# Designing a minibinder against a Streptomyces helix-turn-helix regulator

The target is a helix-turn-helix transcriptional regulator from Streptomyces: MPDSRHSAPSNSAHIGLVLEQICRQARLTPRTLAHKTGTAPGYVIEVLAGRNFPTRNFTVRCAQACGADTQVLIKIWDDERARATPRAHTSTDNRQSRTEEP

Starting minibinder: PSLIDRMIAAHRSVQENAKSEKVRFFAYYLRLTLESLKRKGLDSEADLERFRAKDRAMVEEAEKEAANQ

Backbone model:
Amino acid sequence: MPDSRHSAPSNSAHIGLVLEQICRQARLTPRTLAHKTGTAPGYVIEVLAGRNFPTRNFTVRCAQACGADTQVLIKIWDDERARATPRAHTSTDNRQSRTEEP
Amino acid sequence: PSLIDRMIAAHRSVQENAKSEKVRFFAYYLRLTLESLKRKGLDSEADLERFRAKDRAMVEEAEKEAANQ
Repeated sequence: MPDSRHSAPSNSAHIGLVLEQICRQARLTPRTLAHKTGTAPGYVIEVLAGRNFPTRNFTVRCAQACGADTQVLIKIWDDERARATPRAHTSTDNRQSRTEEP
Repeated sequence: PSLIDRMIAAHRSVQENAKSEKVRFFAYYLRLTLESLKRKGLDSEADLERFRAKDRAMVEEAEKEAANQ
């Protein structure tokens, strides 16, 4: 079986790595960012390491604190959330659409 | 093509062709940011030079990751 050494990125938390770079470019430490975003420092550290997917609110506040374009980051957040949460089609609202025809 | 159009095209190419998922993702973010700047008319040479400095930092980080893979 092929070893997955190069595909072992756990999930699509790469948005956290983008936020980490944005934070560095703004010259903020993760602890200062935690204070500015009202977020627990341990959570911030995990997100910026790419180990945890950020909340939408943290993404917005991080972008604002760092002077980054919030609309861009929110679009990315929405796209990545949708990709990481397969829409095997929501049985929450209605069990699968009755779309039998294409 | 304008400078910002060339930068957008370059980042789209990286997004599509780079081996590293991190590099592809950084290019995706950078492309969307450039498109936002173009839409807002914030694409003067000075604006783009400031953007390029940020771009270089992200590329350097992503290249370190690719070398470790």

All structures and binding effects here are computed predictions, not laboratory measurements.

## Around the target's His14 and Gln25

Problem. Binder Glu21 rests against target His14, Arg39 has no stable contact, and Lys54 packs against target Gln25 with a backbone hydrogen bond. Is p.Glu21Leu/p.Arg39Tyr/p.Lys54His likely to strengthen binding?

Solution. No, it probably weakens it greatly. Leu21 and Tyr39 make no lasting contact, and His54 keeps the packing without the hydrogen bond. Either lost interaction could contribute.

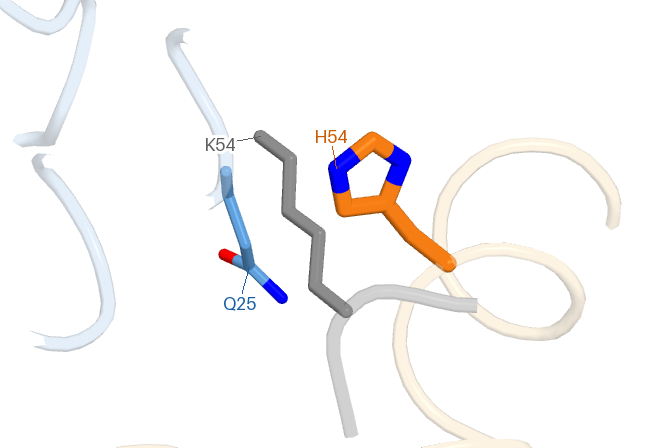
p.Lys54His beside target Gln25, with the old side chain gray, the new one orange and target residues blue. Each close-up shows one of several predicted models, with close polar atoms joined by dashes; the text follows the consensus of the predictions, so the two can differ.

Problem. Binder Glu21 and Glu61 lie against target His14 and Gln21, respectively. Does binding get worse or better with p.Glu21Thr/p.Glu61Lys?

Solution. Worse, most likely. Short Thr21 only grazes His14. Lys61 still meets Gln21 but brings positive charge near target Arg24, suggesting repulsion.

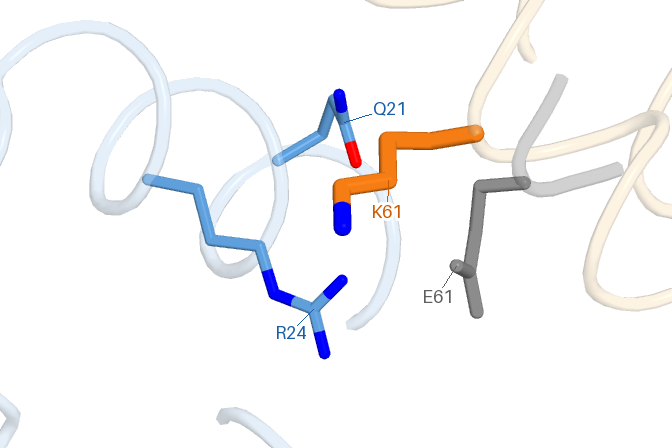
p.Glu61Lys with target Gln21 and Arg24.

## The hydrophobic face and its rim

Problem. On binder helix 2, Phe25 covers target His14, Ile15, Val18, Ile76 and Glu80, while Tyr29 covers Val18, Ile22, Val72, Leu73 and Ile76. How does p.Phe25Ile/p.Tyr29Phe look for binding?

Solution. Very poor: predicted binding deteriorates sharply. Phe29 retains tyrosine's partners, but Ile25 reaches only His14, making lost packing there the likelier cause.

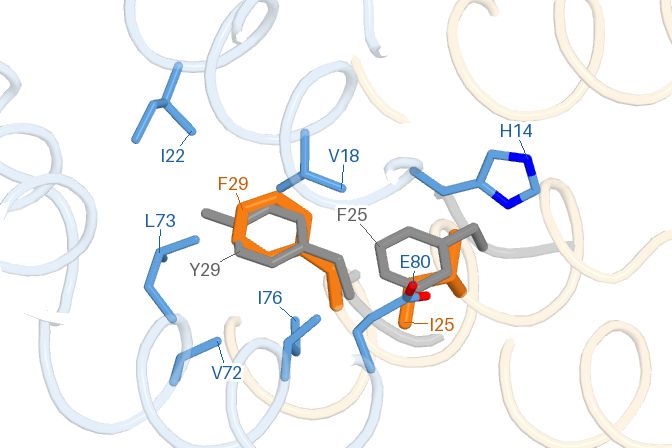
p.Phe25Ile/p.Tyr29Phe with target His14, Val18, Ile22, Val72, Leu73, Ile76 and Glu80.

Problem. What is the expected outcome of p.Phe25Met, which replaces that same broadly packed ring?

Solution. Probably diminished binding. Met25 keeps target His14, Val18 and Glu80 but misses Ile15 and Ile76, and binder Lys54 loses its packing on Gln25. New polar links, from binder Glu21 to His14 and Glu61 to Arg24, apparently cannot compensate in this setting.

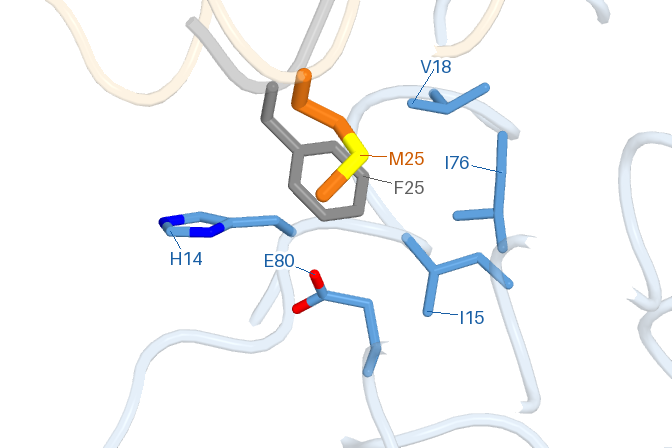
p.Phe25Met with target His14, Ile15, Val18, Ile76 and Glu80.

Problem. Binder Lys22 lies against target Leu17, and Met58 against Gln21. Does p.Lys22Asn/p.Met58Phe undermine the working design, still the starting sequence?

Solution. Yes, it is predicted to. Asn22 still touches Leu17, but Phe58 finds no stable partner. Binder Phe26 also loses Leu17, Leu32 loses Lys75, and Lys54 loses its hydrogen bond, suggesting a shifted fit.

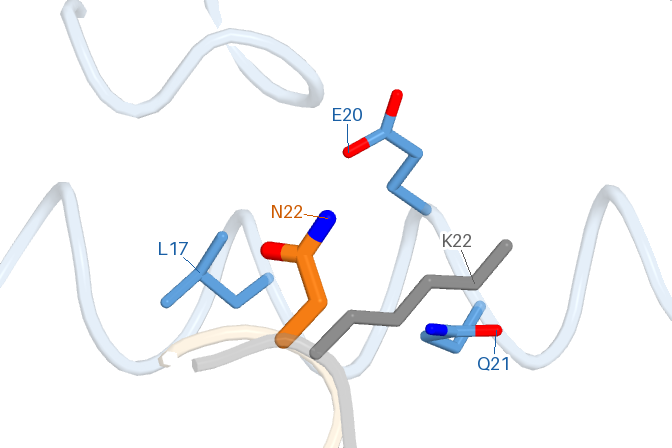
p.Lys22Asn with target Leu17, Glu20 and Gln21, the old binder overlaid on the new pose.

Problem. Is p.Lys22Gly, removing the side chain that meets target Leu17, likely to strengthen binding?

Solution. No, it probably weakens it severely. That contact disappears, as does binder Tyr28's packing on target Ile76. Glycine offers no side chain and may also destabilize helix 2.

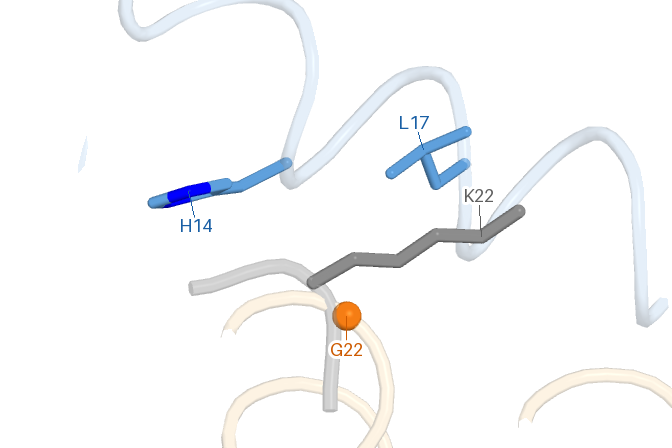
p.Lys22Gly with target His14 and Leu17.

## Helix 3 and the target's glutamines

Problem. Binder Lys54 engages target Gln25, and Glu61 meets Gln21. Does binding get worse or better with p.Lys54Asn/p.Glu61Asn?

Solution. Worse, most likely. Asn61 stays against Gln21, but Asn54 hardly reaches Gln25, perhaps because it is too short.

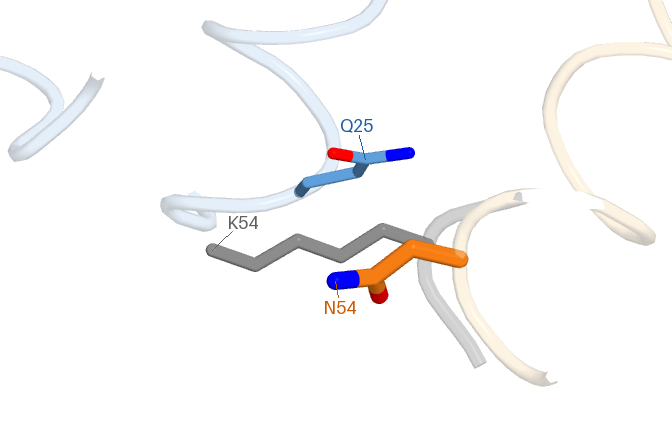
p.Lys54Asn with target Gln25.

Problem. Binder Ala57 only brushes target Gln21 and Gln25. How does p.Ala57Phe look for binding?

Solution. Promising: predicted binding improves, and this variant becomes the working design. Phe57 packs against Gln21, plausibly covering surface that alanine cannot reach. Binder Met58 gains target Val18, although Phe25 loses it and Lys40 loses its salt bridge to target Asp69.

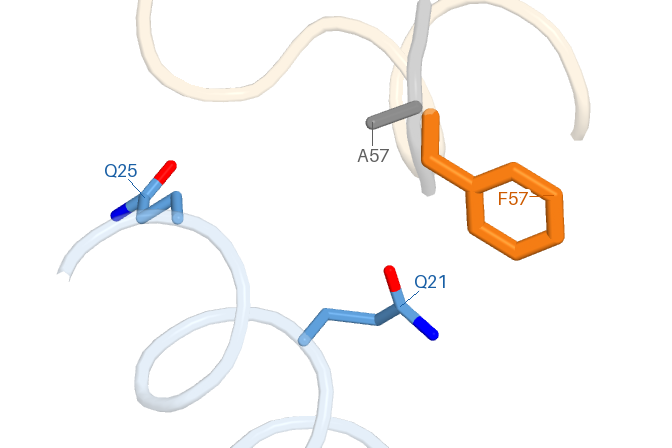
p.Ala57Phe with target Gln21 and Gln25.

## Across both binding helices

Problem. Binder Phe25 now touches target His14, Ile15, Ile76 and Glu80, while Glu61 has no stable contact. What is the expected outcome of p.Phe25Met/p.Glu61Met?

Solution. Probably improved binding, so both edits carry forward. Met25 meets His14, Val18 and Glu80, and Met61 remains unengaged. The Lys40 salt bridge returns, while binder Phe26, Lys54 and Met58 lose some packing. Since p.Phe25Met alone fares worse earlier, Phe57 or Met61 may matter, but the contacts leave this unexplained.

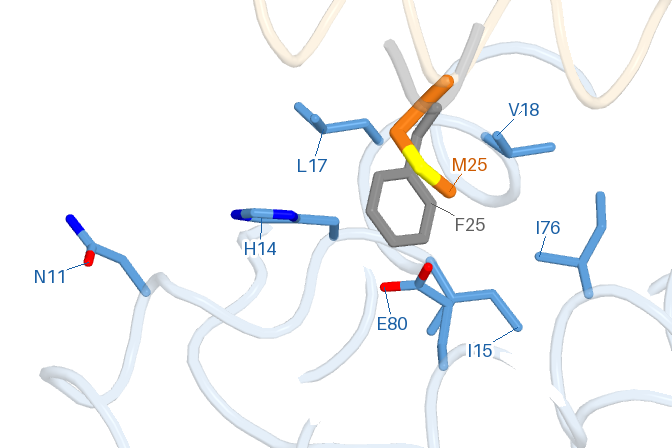
p.Phe25Met with target His14, Ile15, Val18, Ile76 and Glu80.

Problem. Binder Leu32 covers target Val72, Lys75 and Ile76, Ser36 hydrogen-bonds to Asp69, and Phe57 meets Gln21. Does p.Leu32Val/p.Ser36Leu/p.Phe57Leu undermine the working design?

Solution. Yes, heavily, by prediction. Val32 misses Ile76, Leu36 trades the hydrogen bond for packing on target Gln71, and Leu57 scarcely reaches Gln21. Binder Met58 also loses Gln21, and Lys54 loses a hydrogen bond to target Gly67's backbone. These losses probably add up.

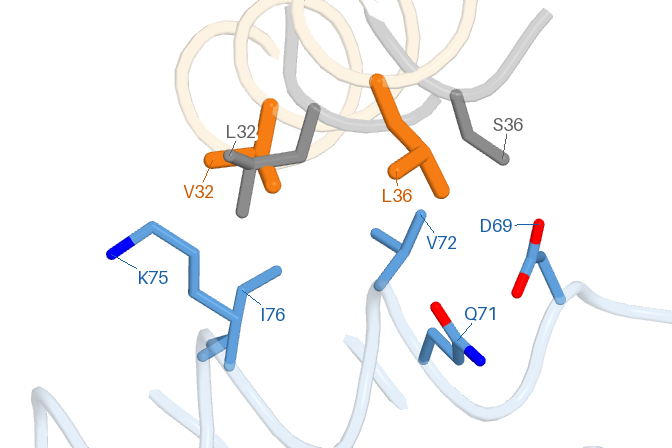
p.Leu32Val/p.Ser36Leu with target Asp69, Gln71, Val72, Lys75 and Ile76.

Problem. Binder Tyr28 packs against target Ile76 and Asp79, hydrogen-bonding to the latter. Leu32 covers Val72, Lys75 and Ile76, and Met58 meets Gln21. Is p.Tyr28Phe/p.Leu32Val/p.Met58Trp likely to strengthen binding?

Solution. No, it probably weakens it greatly. Yet Val32 keeps its partners, Phe28 adds target Glu80, and Trp58 adds Val18, Ile22 and a hydrogen bond to Gln25. The lost hydrogen bonds, from binder position 28 to Asp79 and Lys54 to Gly67, may outweigh the extra packing.

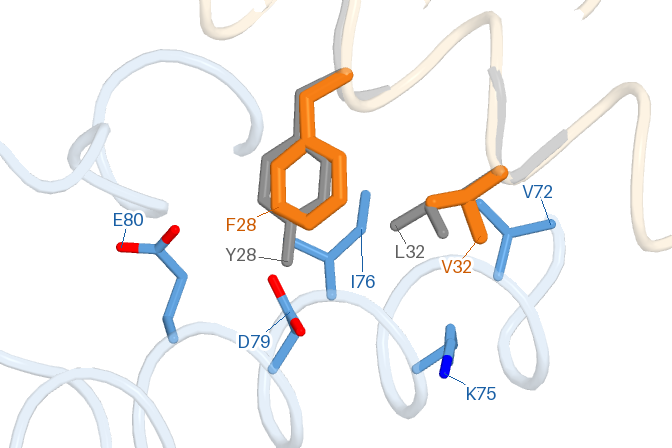
p.Tyr28Phe/p.Leu32Val with target Val72, Lys75, Ile76, Asp79 and Glu80, the old binder overlaid on the new pose.

Problem. Binder Lys22 meets target Leu17, Tyr28 engages Ile76 and Asp79, and Asp55 has no stable contact. Does binding get worse or better with p.Lys22Arg/p.Tyr28Lys/p.Asp55Asn?

Solution. Better, most likely, and all three edits join the working design. Arg22 keeps Leu17, Lys28 gives up Ile76 but forms a salt bridge with Asp79, and Asn55 hydrogen-bonds to target Gln25. Either new polar link could explain the gain.

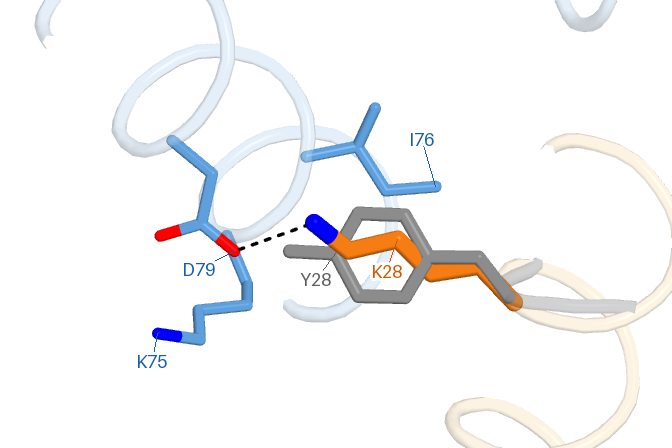
p.Tyr28Lys with target Lys75, Ile76 and Asp79.

## The middle of helix 2 and its surroundings

Problem. Binder Met25 touches target His14, Val18 and Glu80, Phe26 touches Gln21, and Leu32 covers Val72, Lys75 and Ile76. How does p.Met25Tyr/p.Phe26Trp/p.Leu32Phe look for binding?

Solution. Very poor: predicted binding falls steeply. Tyr25 hydrogen-bonds to target His14 and Arg83, and Trp26 to Leu17's backbone, but Tyr25 loses Val18 and Phe32 loses Val72. The larger rings may fit the hydrophobic surface less closely.

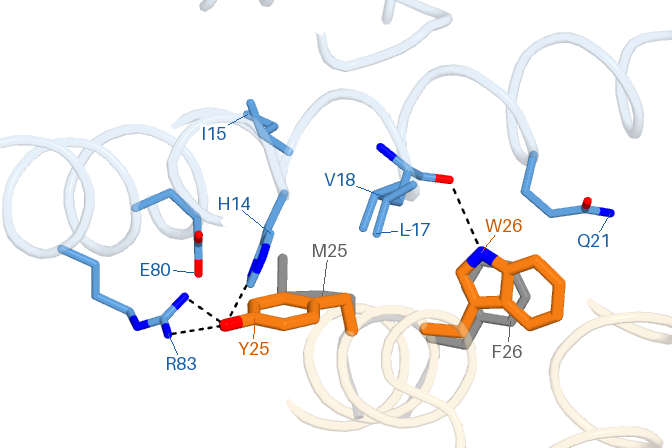
p.Met25Tyr/p.Phe26Trp with target His14, Leu17, Val18, Gln21, Glu80 and Arg83.

Problem. Binder Arg22 lies against target Leu17, while Ala46 and Glu60 have no stable contacts. What is the expected outcome of p.Arg22Lys/p.Ala46Glu/p.Glu60Tyr?

Solution. Probably unchanged binding, so the working design stands. Lys22 keeps Leu17, and Glu46 and Tyr60 remain unengaged. Extra packing by binder Met25 and Phe26 may offset Glu21's lost hydrogen bond to target His14.

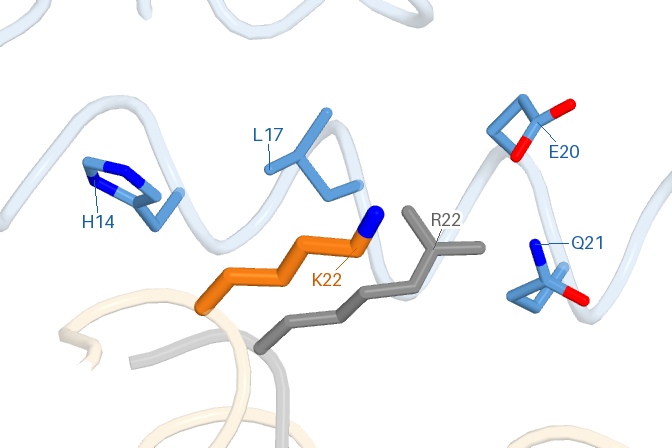
p.Arg22Lys with target His14, Leu17, Glu20 and Gln21.

Problem. Binder Met25, Phe26 and Leu32 span the target surface from His14 and Gln21 to Val72 and Ile76. Does p.Met25Ile/p.Phe26Arg/p.Leu32Ser undermine the working design?

Solution. Yes, the predicted damage is large. Ile25 retains methionine's partners, but Arg26 only skims target Val18 and Ser32 keeps just Val72. Polar side chains probably suit this surface poorly. New salt bridges, binder Glu21 to target Arg83 and binder Arg24 to target Glu80, bring those arginines close together, and Glu21 loses its His14 hydrogen bond.

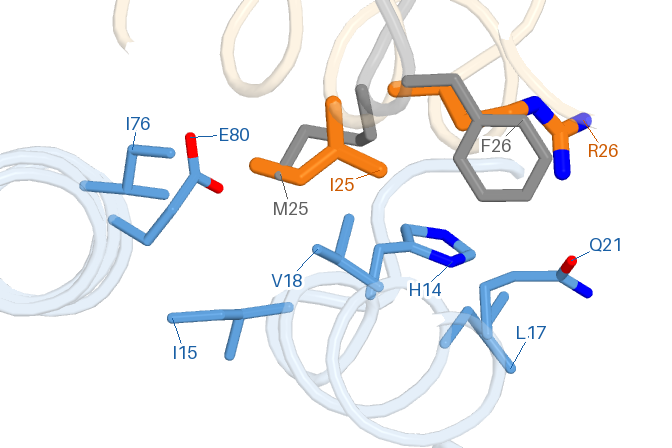
p.Met25Ile/p.Phe26Arg with target His14, Val18, Gln21 and Glu80.

Problem. Binder Leu32 covers target Val72, Lys75 and Ile76, Asn55 hydrogen-bonds to Gln25, and Phe57 meets Gln21. Is p.Leu32Met/p.Asn55Thr/p.Phe57Val likely to strengthen binding?

Solution. No, it probably weakens it. Met32 loses Val72, while Thr55 and Val57 hardly reach their glutamines. Added packing by binder Met25 and Phe26 seems insufficient to compensate.

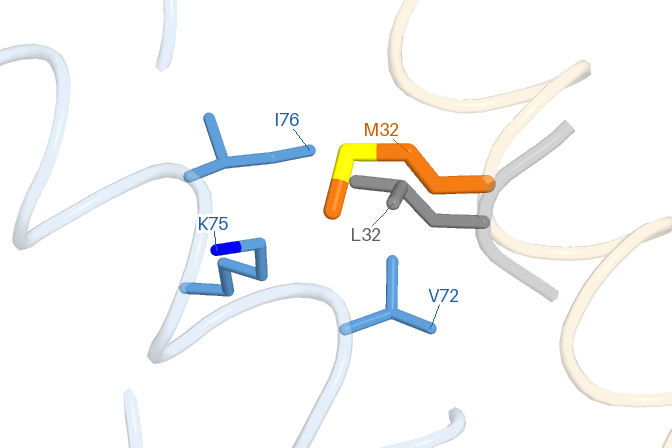
p.Leu32Met with target Val72, Lys75 and Ile76.

Problem. Binder Arg22 meets target Leu17, Tyr29 covers the hydrophobic patch around Val18 and Leu73, and Ser36 hydrogen-bonds to Asp69. Does binding get worse or better with p.Arg22Lys/p.Tyr29Phe/p.Ser36Arg?

Solution. Most likely neither, and the edits are not kept. Lys22 and Phe29 preserve their contacts, suggesting the tyrosine hydroxyl is dispensable. Arg36 forms a salt bridge with Asp69 and a hydrogen bond to target Gln71, and binder Met25 and Phe26 gain packing. Lost hydrogen bonds to target His14 and Gln25 may cancel these gains.

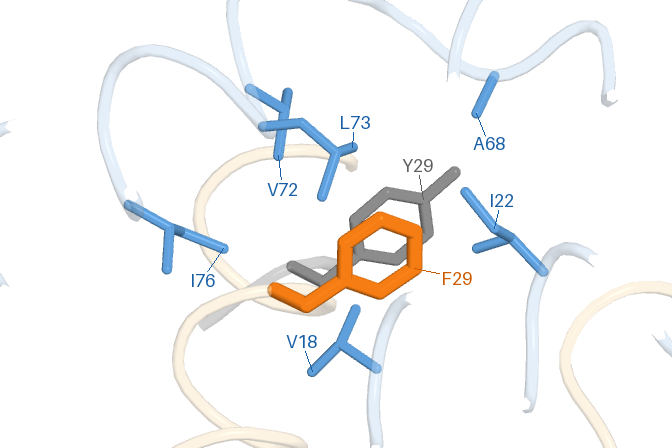
p.Tyr29Phe with target Val18, Ile22, Val72, Leu73 and Ile76.

## The whole interface

The best design carries p.Lys22Arg/p.Phe25Met/p.Tyr28Lys/p.Asp55Asn/p.Ala57Phe/p.Glu61Met. It is predicted to bind far better than the start, with a confidently modelled interface.

Its sequence: PSLIDRMIAAHRSVQENAKSERVRMFAKYLRLTLESLKRKGLDSEADLERFRAKNRFMVEMAEKEAANQ

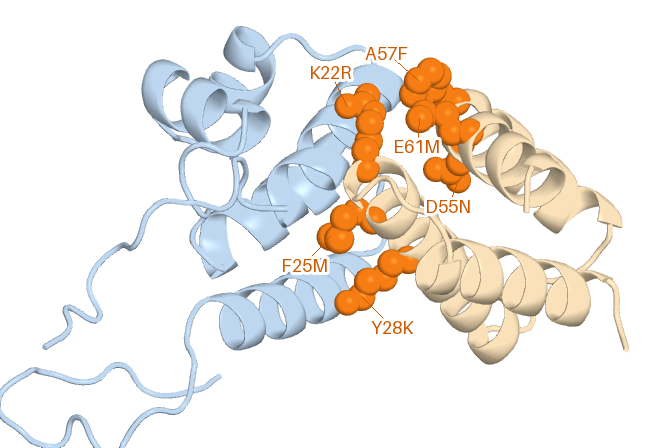
The final complex, with the target pale blue, the binder pale orange and side chains that differ from the start as orange spheres.

The predictions favor a hydrophobic core on binder helix 2: an aromatic ring at 29 over target Val18, Ile22, Val72, Leu73 and Ile76, leucine at 32, phenylalanine at 26, and methionine or phenylalanine at 25, depending on the other residues. On helix 3, they favor Phe57 and Met58 against target Gln21.

Around this core, they favor Glu21 at target His14, lysine or arginine at 22 along Leu17, Lys28 facing Asp79, Lys40 and serine or arginine at 36 facing Asp69, and Lys54 and Asn55 at Gln25. Most of these preferences rest on combined edits and remain tentative.

The predictions argue against glycine at 22, shorter side chains at 21, 54 or 57, polar or bulkier replacements at 26 and 32, bulky rings at 58, and positive charge near target Arg24.